# Fitting a minibinder to an HD family hydrolase

The binder covers a patch of an HD family hydrolase where helices and loops meet. Nonpolar and aromatic side chains lie in the middle, with acidic residues around the rim. Our starting point is a helical minibinder of 80 residues. Every structure and binding effect here is inferred by computation, and none is measured.

Target: MSFIQTLSGKHFDYLNAQTDDVDIEDIATALSNICRFAGHLPEFYSVAQHSVLCSQIVPQEYAFEALMHDAAEAYCQDIPAPLKRLLPDYRRIETLVDDLIRSKFGLPLHQSDLVKYADLTMLATERRDLEIDDGTPWLILEGVPASDLIQVVPLRPGQAYGLFMKRFNELSEARQ

Starting binder: SNLEEMSISELMHAVFRMFDEVHKAPEEEQREAAKEMLERLKEMRKESKDRTQRKALRHMIRIAEKMLERIEEEEEEEKQ

Binder helix 1 runs from target P145 and D148, across P59 and L114, to Y62. Helix 3 lies alongside, from target E142 past Y117 to D113. Each trial mutates the working design, the best so far, and is compared with it.

## The ends of the two helices

Trial 1. Binder I8, early in helix 1, rests against target P145. Would I8G be a gain or a loss for binding?

Prediction: A large gain, and I8G enters the working design. G8 only grazes P145, but binder M12 now reaches that proline. Binder S9 settles against S147 and D148, giving up its hydrogen bond to the D148 side chain. Removing the isoleucine probably lets the helix seat better against this loop.

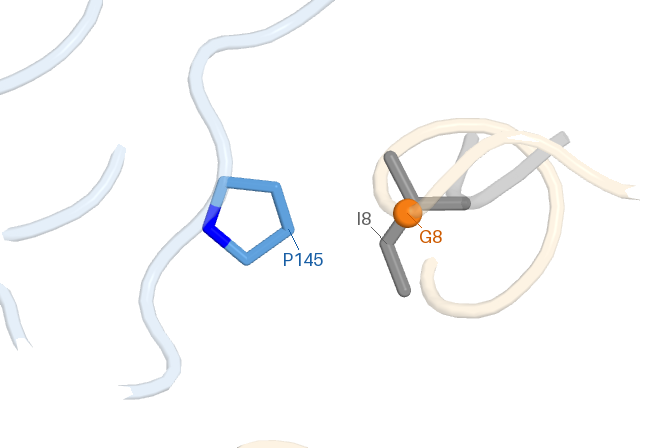
I8G beside target P145, with the old side chain gray, the new one orange and the target blue. Dashes in these pictures mark polar contacts in a single prediction; the description keeps to bonds found in a majority of the models.

Trial 2. Binder I63, on helix 3, lies against target D113 and L114. Is I63R an improvement over the working design?

Prediction: No, a big step backward, with no reliable binding pose. Arginine might seem a good partner for D113, but a compact, greasy side chain probably suits L114 better.

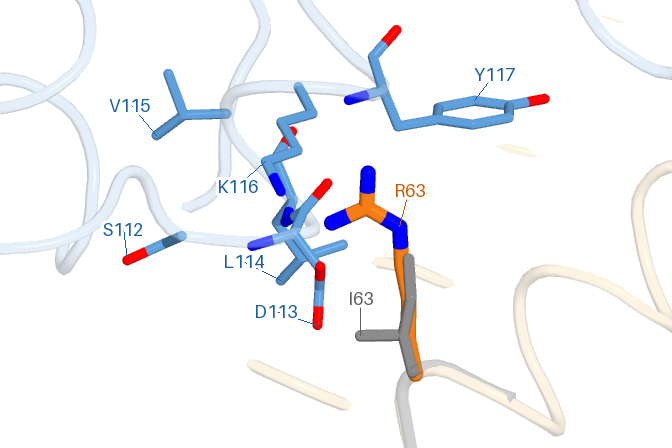
I63R overlaid on the earlier pose, near target D113, L114 and K116.

## The central patch and its borders

Trial 3. Binder D20 touches target P59 and hydrogen bonds to the Q60 backbone, while binder M60 contacts L114 and Y117. What happens to affinity with D20L+M60V?

Prediction: It falls sharply, and the model cannot place the binder with confidence. Leucine cannot make the aspartate's hydrogen bond, and valine is shorter than methionine. Either could be responsible.

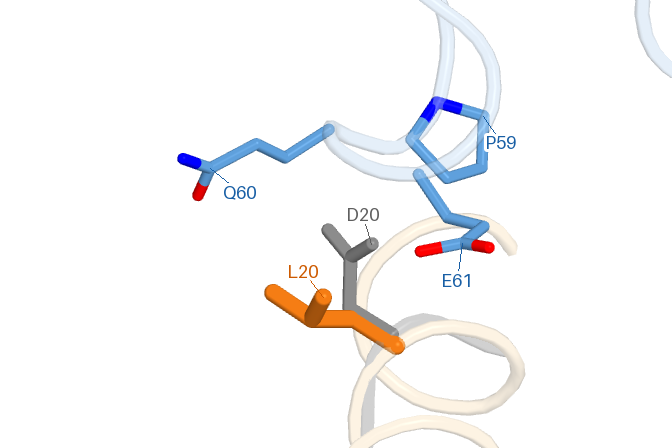
D20L overlaid on the earlier pose, beside target P59, Q60 and E61.

Trial 4. Binder H13 leans on target L149. Would H13F help or hurt binding?

Prediction: It hurts badly. F13 finds no lasting partner, binder M12 moves from P145 to T121, and binder D20 loses its backbone bond and sits near the like-charged E61. This edge may prefer a polar side chain to a larger, oily ring.

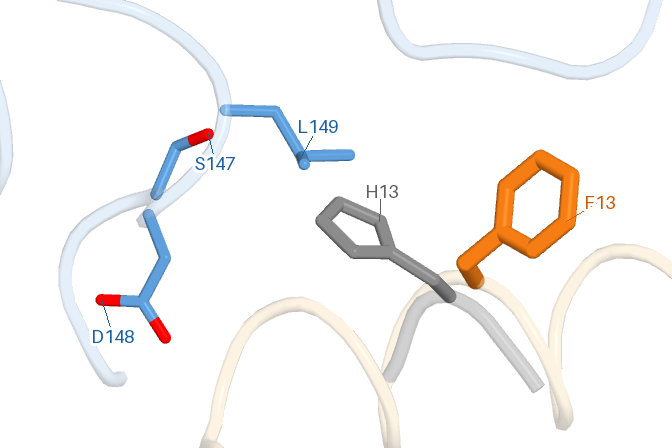
H13F near target S147, D148 and L149.

Trial 5. Binder E10 has no regular target partner, and D20 holds onto target P59 and Q60. Does E10K+D20S improve on the working design?

Prediction: No, it is a step backward. K10 only brushes D148, and S20 hydrogen bonds to E61 instead. Binder S9 regains its side-chain bond to D148, but M12 leaves P145. Losing the aspartate's contacts may be the cost, though the two mutations cannot be separated.

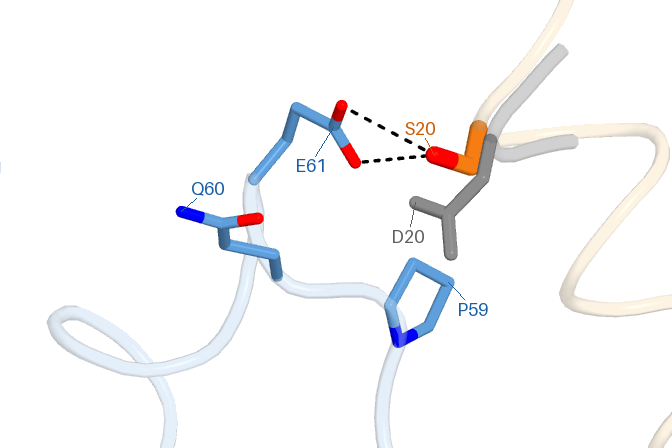
D20S beside target P59, Q60 and E61.

Trial 6. Binder S7, in the loop before helix 1, hydrogen bonds to target D148. How does affinity respond to S7Y?

Prediction: It drops steeply, leaving no dependable pose. Tyrosine keeps a hydroxyl, but probably holds it too far out to replace the serine's short link.

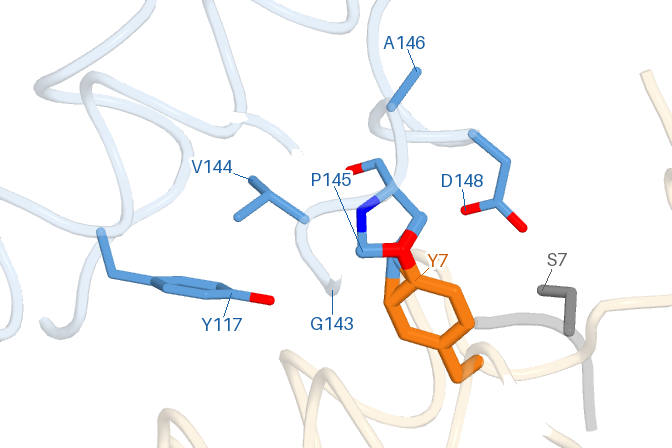
S7Y near target P145, A146 and D148.

Trial 7. Binder F16 nestles among target I57, V58, P59, L114 and Y117. Would F16Q be a gain or a loss?

Prediction: A large loss, with no convincing placement of the binder. A flexible, polar amide is likely a poor substitute for a phenyl ring in this hydrophobic pocket.

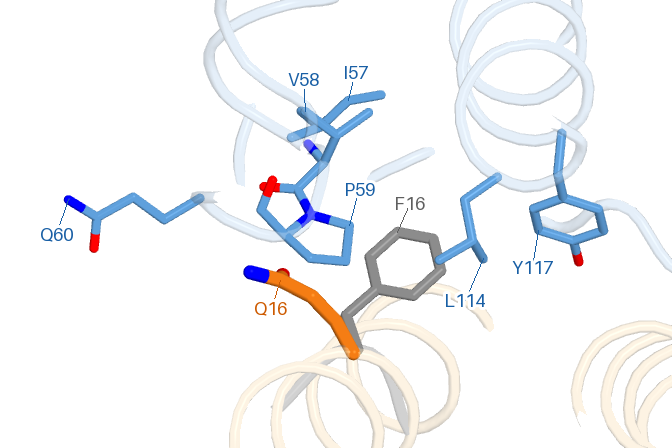
F16Q overlaid on the earlier pose, among target I57, V58, P59, L114 and Y117.

## Around target L114 and E142

Trial 8. Binder F19 and I63 both touch target L114, and I63 also meets D113. Is F19L+I63Y an improvement?

Prediction: No, it is far worse. The binder shifts, putting L19 against D113, L114 and Y117, and Y63 against Y117. Binder S7 loses its bond to D148. Swapping which helix carries the ring may disturb the fit, but neither mutation can be blamed individually.

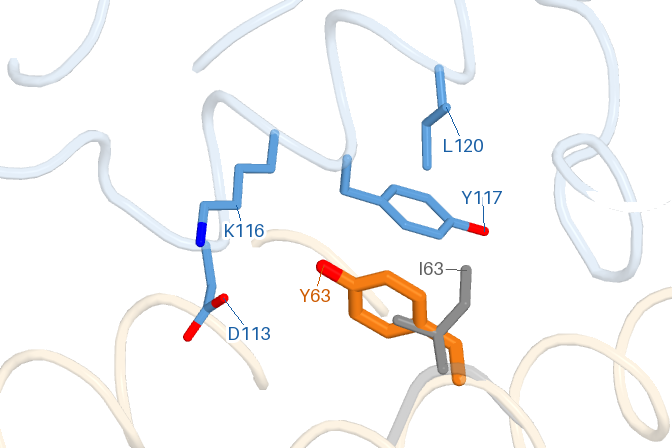
I63Y near target D113, K116 and Y117, with the old binder overlaid on the new pose.

Trial 9. Binder M60 spans target L114 and Y117. What happens to affinity with M60V alone?

Prediction: It falls sharply, and no pose is trustworthy. Short, branched valine probably lacks the reach of methionine. This mutation could by itself account for trial 3, so the effect of D20L remains unknown.

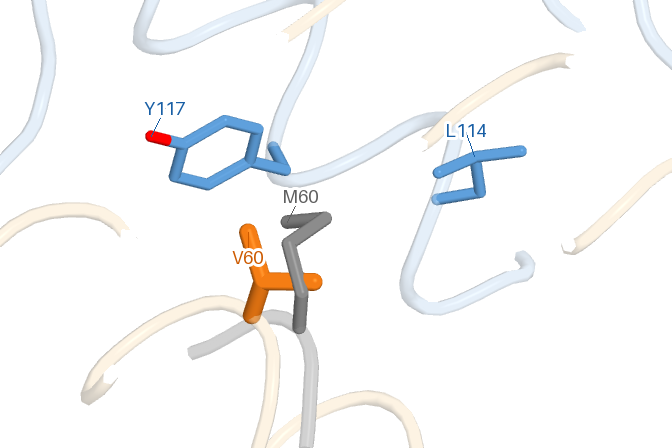
M60V beside target L114 and Y117.

Trial 10. Binder K55 forms a salt bridge with target E142. Would K55Y strengthen or weaken binding?

Prediction: It weakens binding greatly. Y55 still touches E142, but the charge pairing is gone, and simple contact appears unable to replace it.

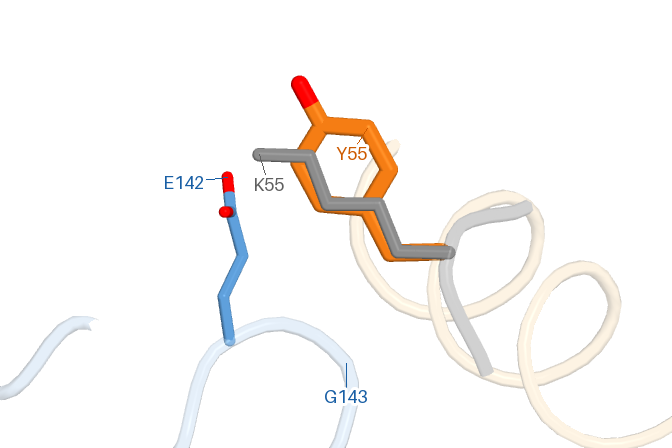
K55Y beside target E142 and G143.

## Helix 1 at target P145 and the pocket

Trial 11. Binder G8 skims target P145, and F16 fills the pocket between P59 and L114. Is G8H+F16V better than the working design?

Prediction: No, it is much worse, without a reliable pose. Histidine may crowd the loop, and valine, though nonpolar, may leave the pocket underfilled. Their shares of the loss are unknown.

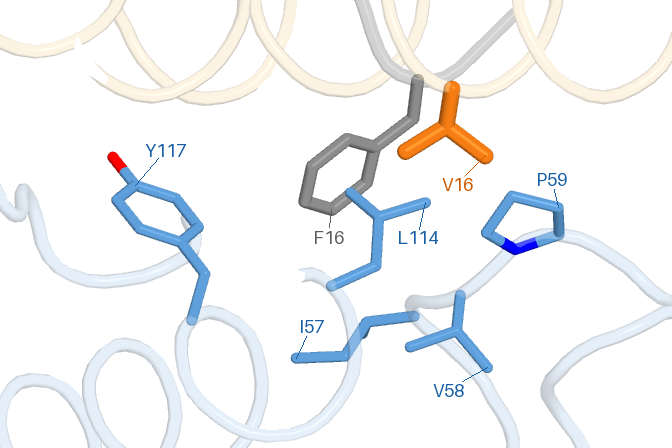
F16V among target I57, V58, P59, L114 and Y117.

Trial 12. Starting from that same light touch at G8 and pocket contact at F16, what does G8N+F16D do to affinity?

Prediction: Affinity plunges, and the binder's placement is uncertain. Burying a charge in a greasy pocket is usually costly, though the added bulk at position 8 may contribute.

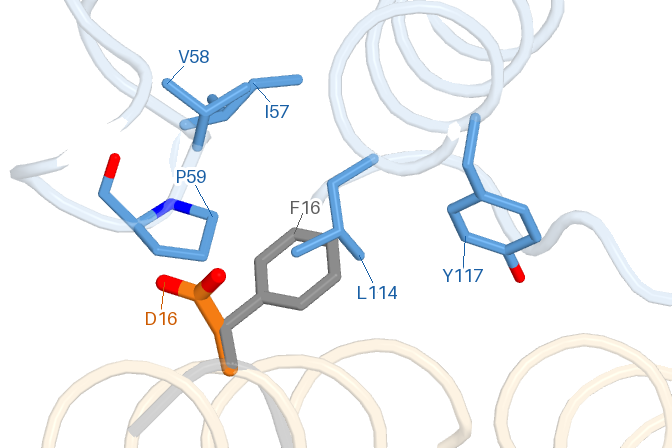
F16D overlaid on the earlier pose, among target I57, V58, P59, L114 and Y117.

## The target loop from E142 to L149

Trial 13. Binder H13 touches target L149. Binder H59 contacts Y117 and G143 and hydrogen bonds to the E142 backbone. Would H13Q+H59Q be a gain or a loss?

Prediction: A gain, and both mutations join I8G in the working design. Q13 stays on L149, while Q59 keeps Y117 and the backbone bond but lets go of G143. Flexible glutamines may fit more comfortably than rings, but the contacts do not explain the gain or show which mutation earns it.

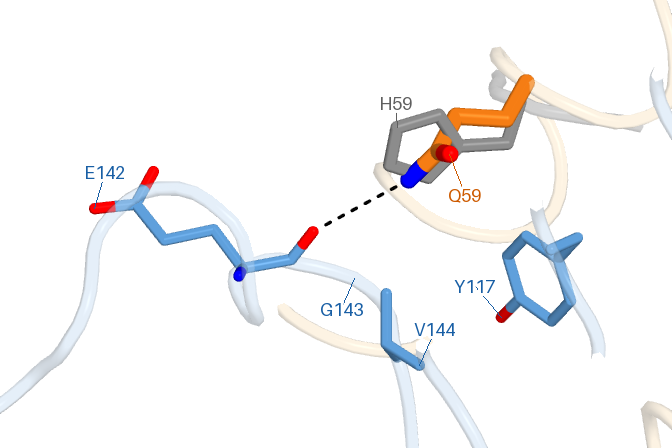
H59Q beside target Y117, E142 and G143.

Trial 14. Binder A56 sits against target G143. Is A56Q an improvement?

Prediction: No, a major setback. Q56 reaches P145, while binder M12 loses that proline, Q13 leaves L149, and D20 loses its backbone bond and nears E61. The longer side chain probably acts as a wedge.

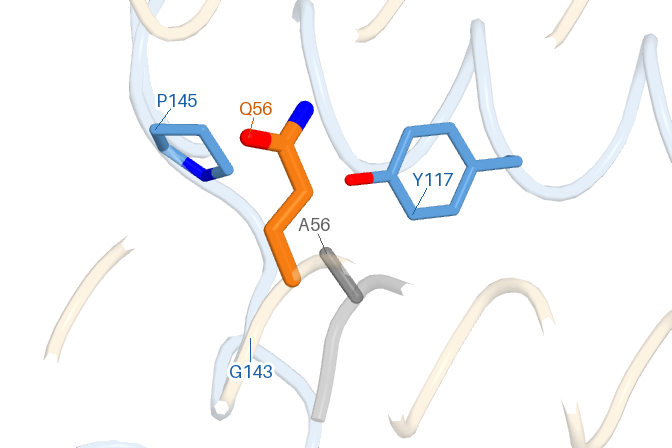
A56Q near target Y117, G143 and P145.

## From the pocket to target Y62

Trial 15. Binder F16 occupies the pocket, while H23 touches target E61 and Y62 and hydrogen bonds to Y62. What happens to affinity with F16Y+H23F?

Prediction: It falls a long way. Y16 loses V58 and Y117, F23 keeps only E61, and binder D20 lets go of P59 and Q60. An extra hydroxyl in the pocket, the missing bond to Y62, or both could be responsible.

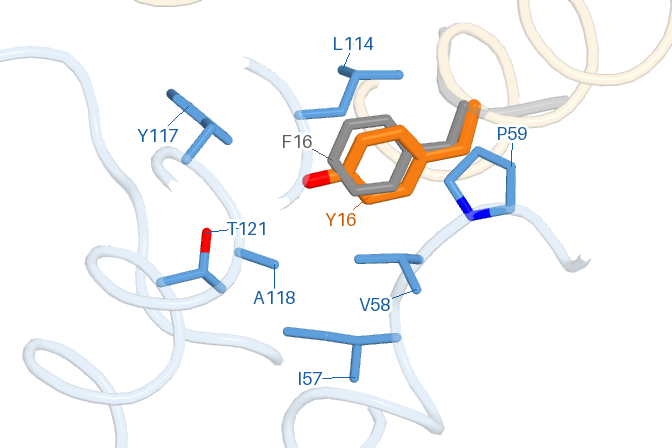
F16Y among target I57, V58, P59, L114 and Y117.

## What this target wants

The best design carries I8G+H13Q+H59Q. It has a confidently modelled interface and is predicted to bind far better than the start.

Its sequence: SNLEEMSGSELMQAVFRMFDEVHKAPEEEQREAAKEMLERLKEMRKESKDRTQRKALRQMIRIAEKMLERIEEEEEEEKQ

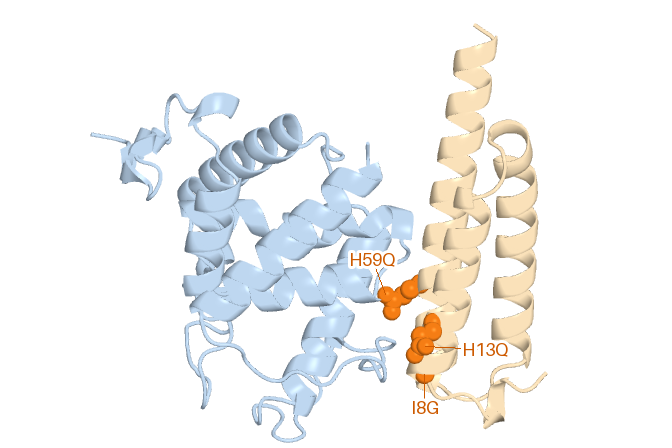
The final complex, with the target pale blue, the binder pale orange and the mutated side chains as orange spheres.

The predictions favor a hydrophobic center: binder F16 in the pocket, long M60 across target L114 and Y117, and compact I63 on L114, with M12 and F19 alongside. Against the target loop carrying G143 and P145, they favor very small residues, glycine at binder position 8 and alanine at 56.

At the rim, they favor serine at 7 for target D148, lysine at 55 for E142, and the glutamine pair at 13 and 59. Binder D20 and H23 supply hydrogen bonds to target Q60 and Y62, though neither was mutated alone, and the untested K66 pairs with D113.

The computed losses warn against shortening or adding polarity to the central side chains, adding bulk beside the loop, and putting large aromatic rings in place of the rim's polar contacts.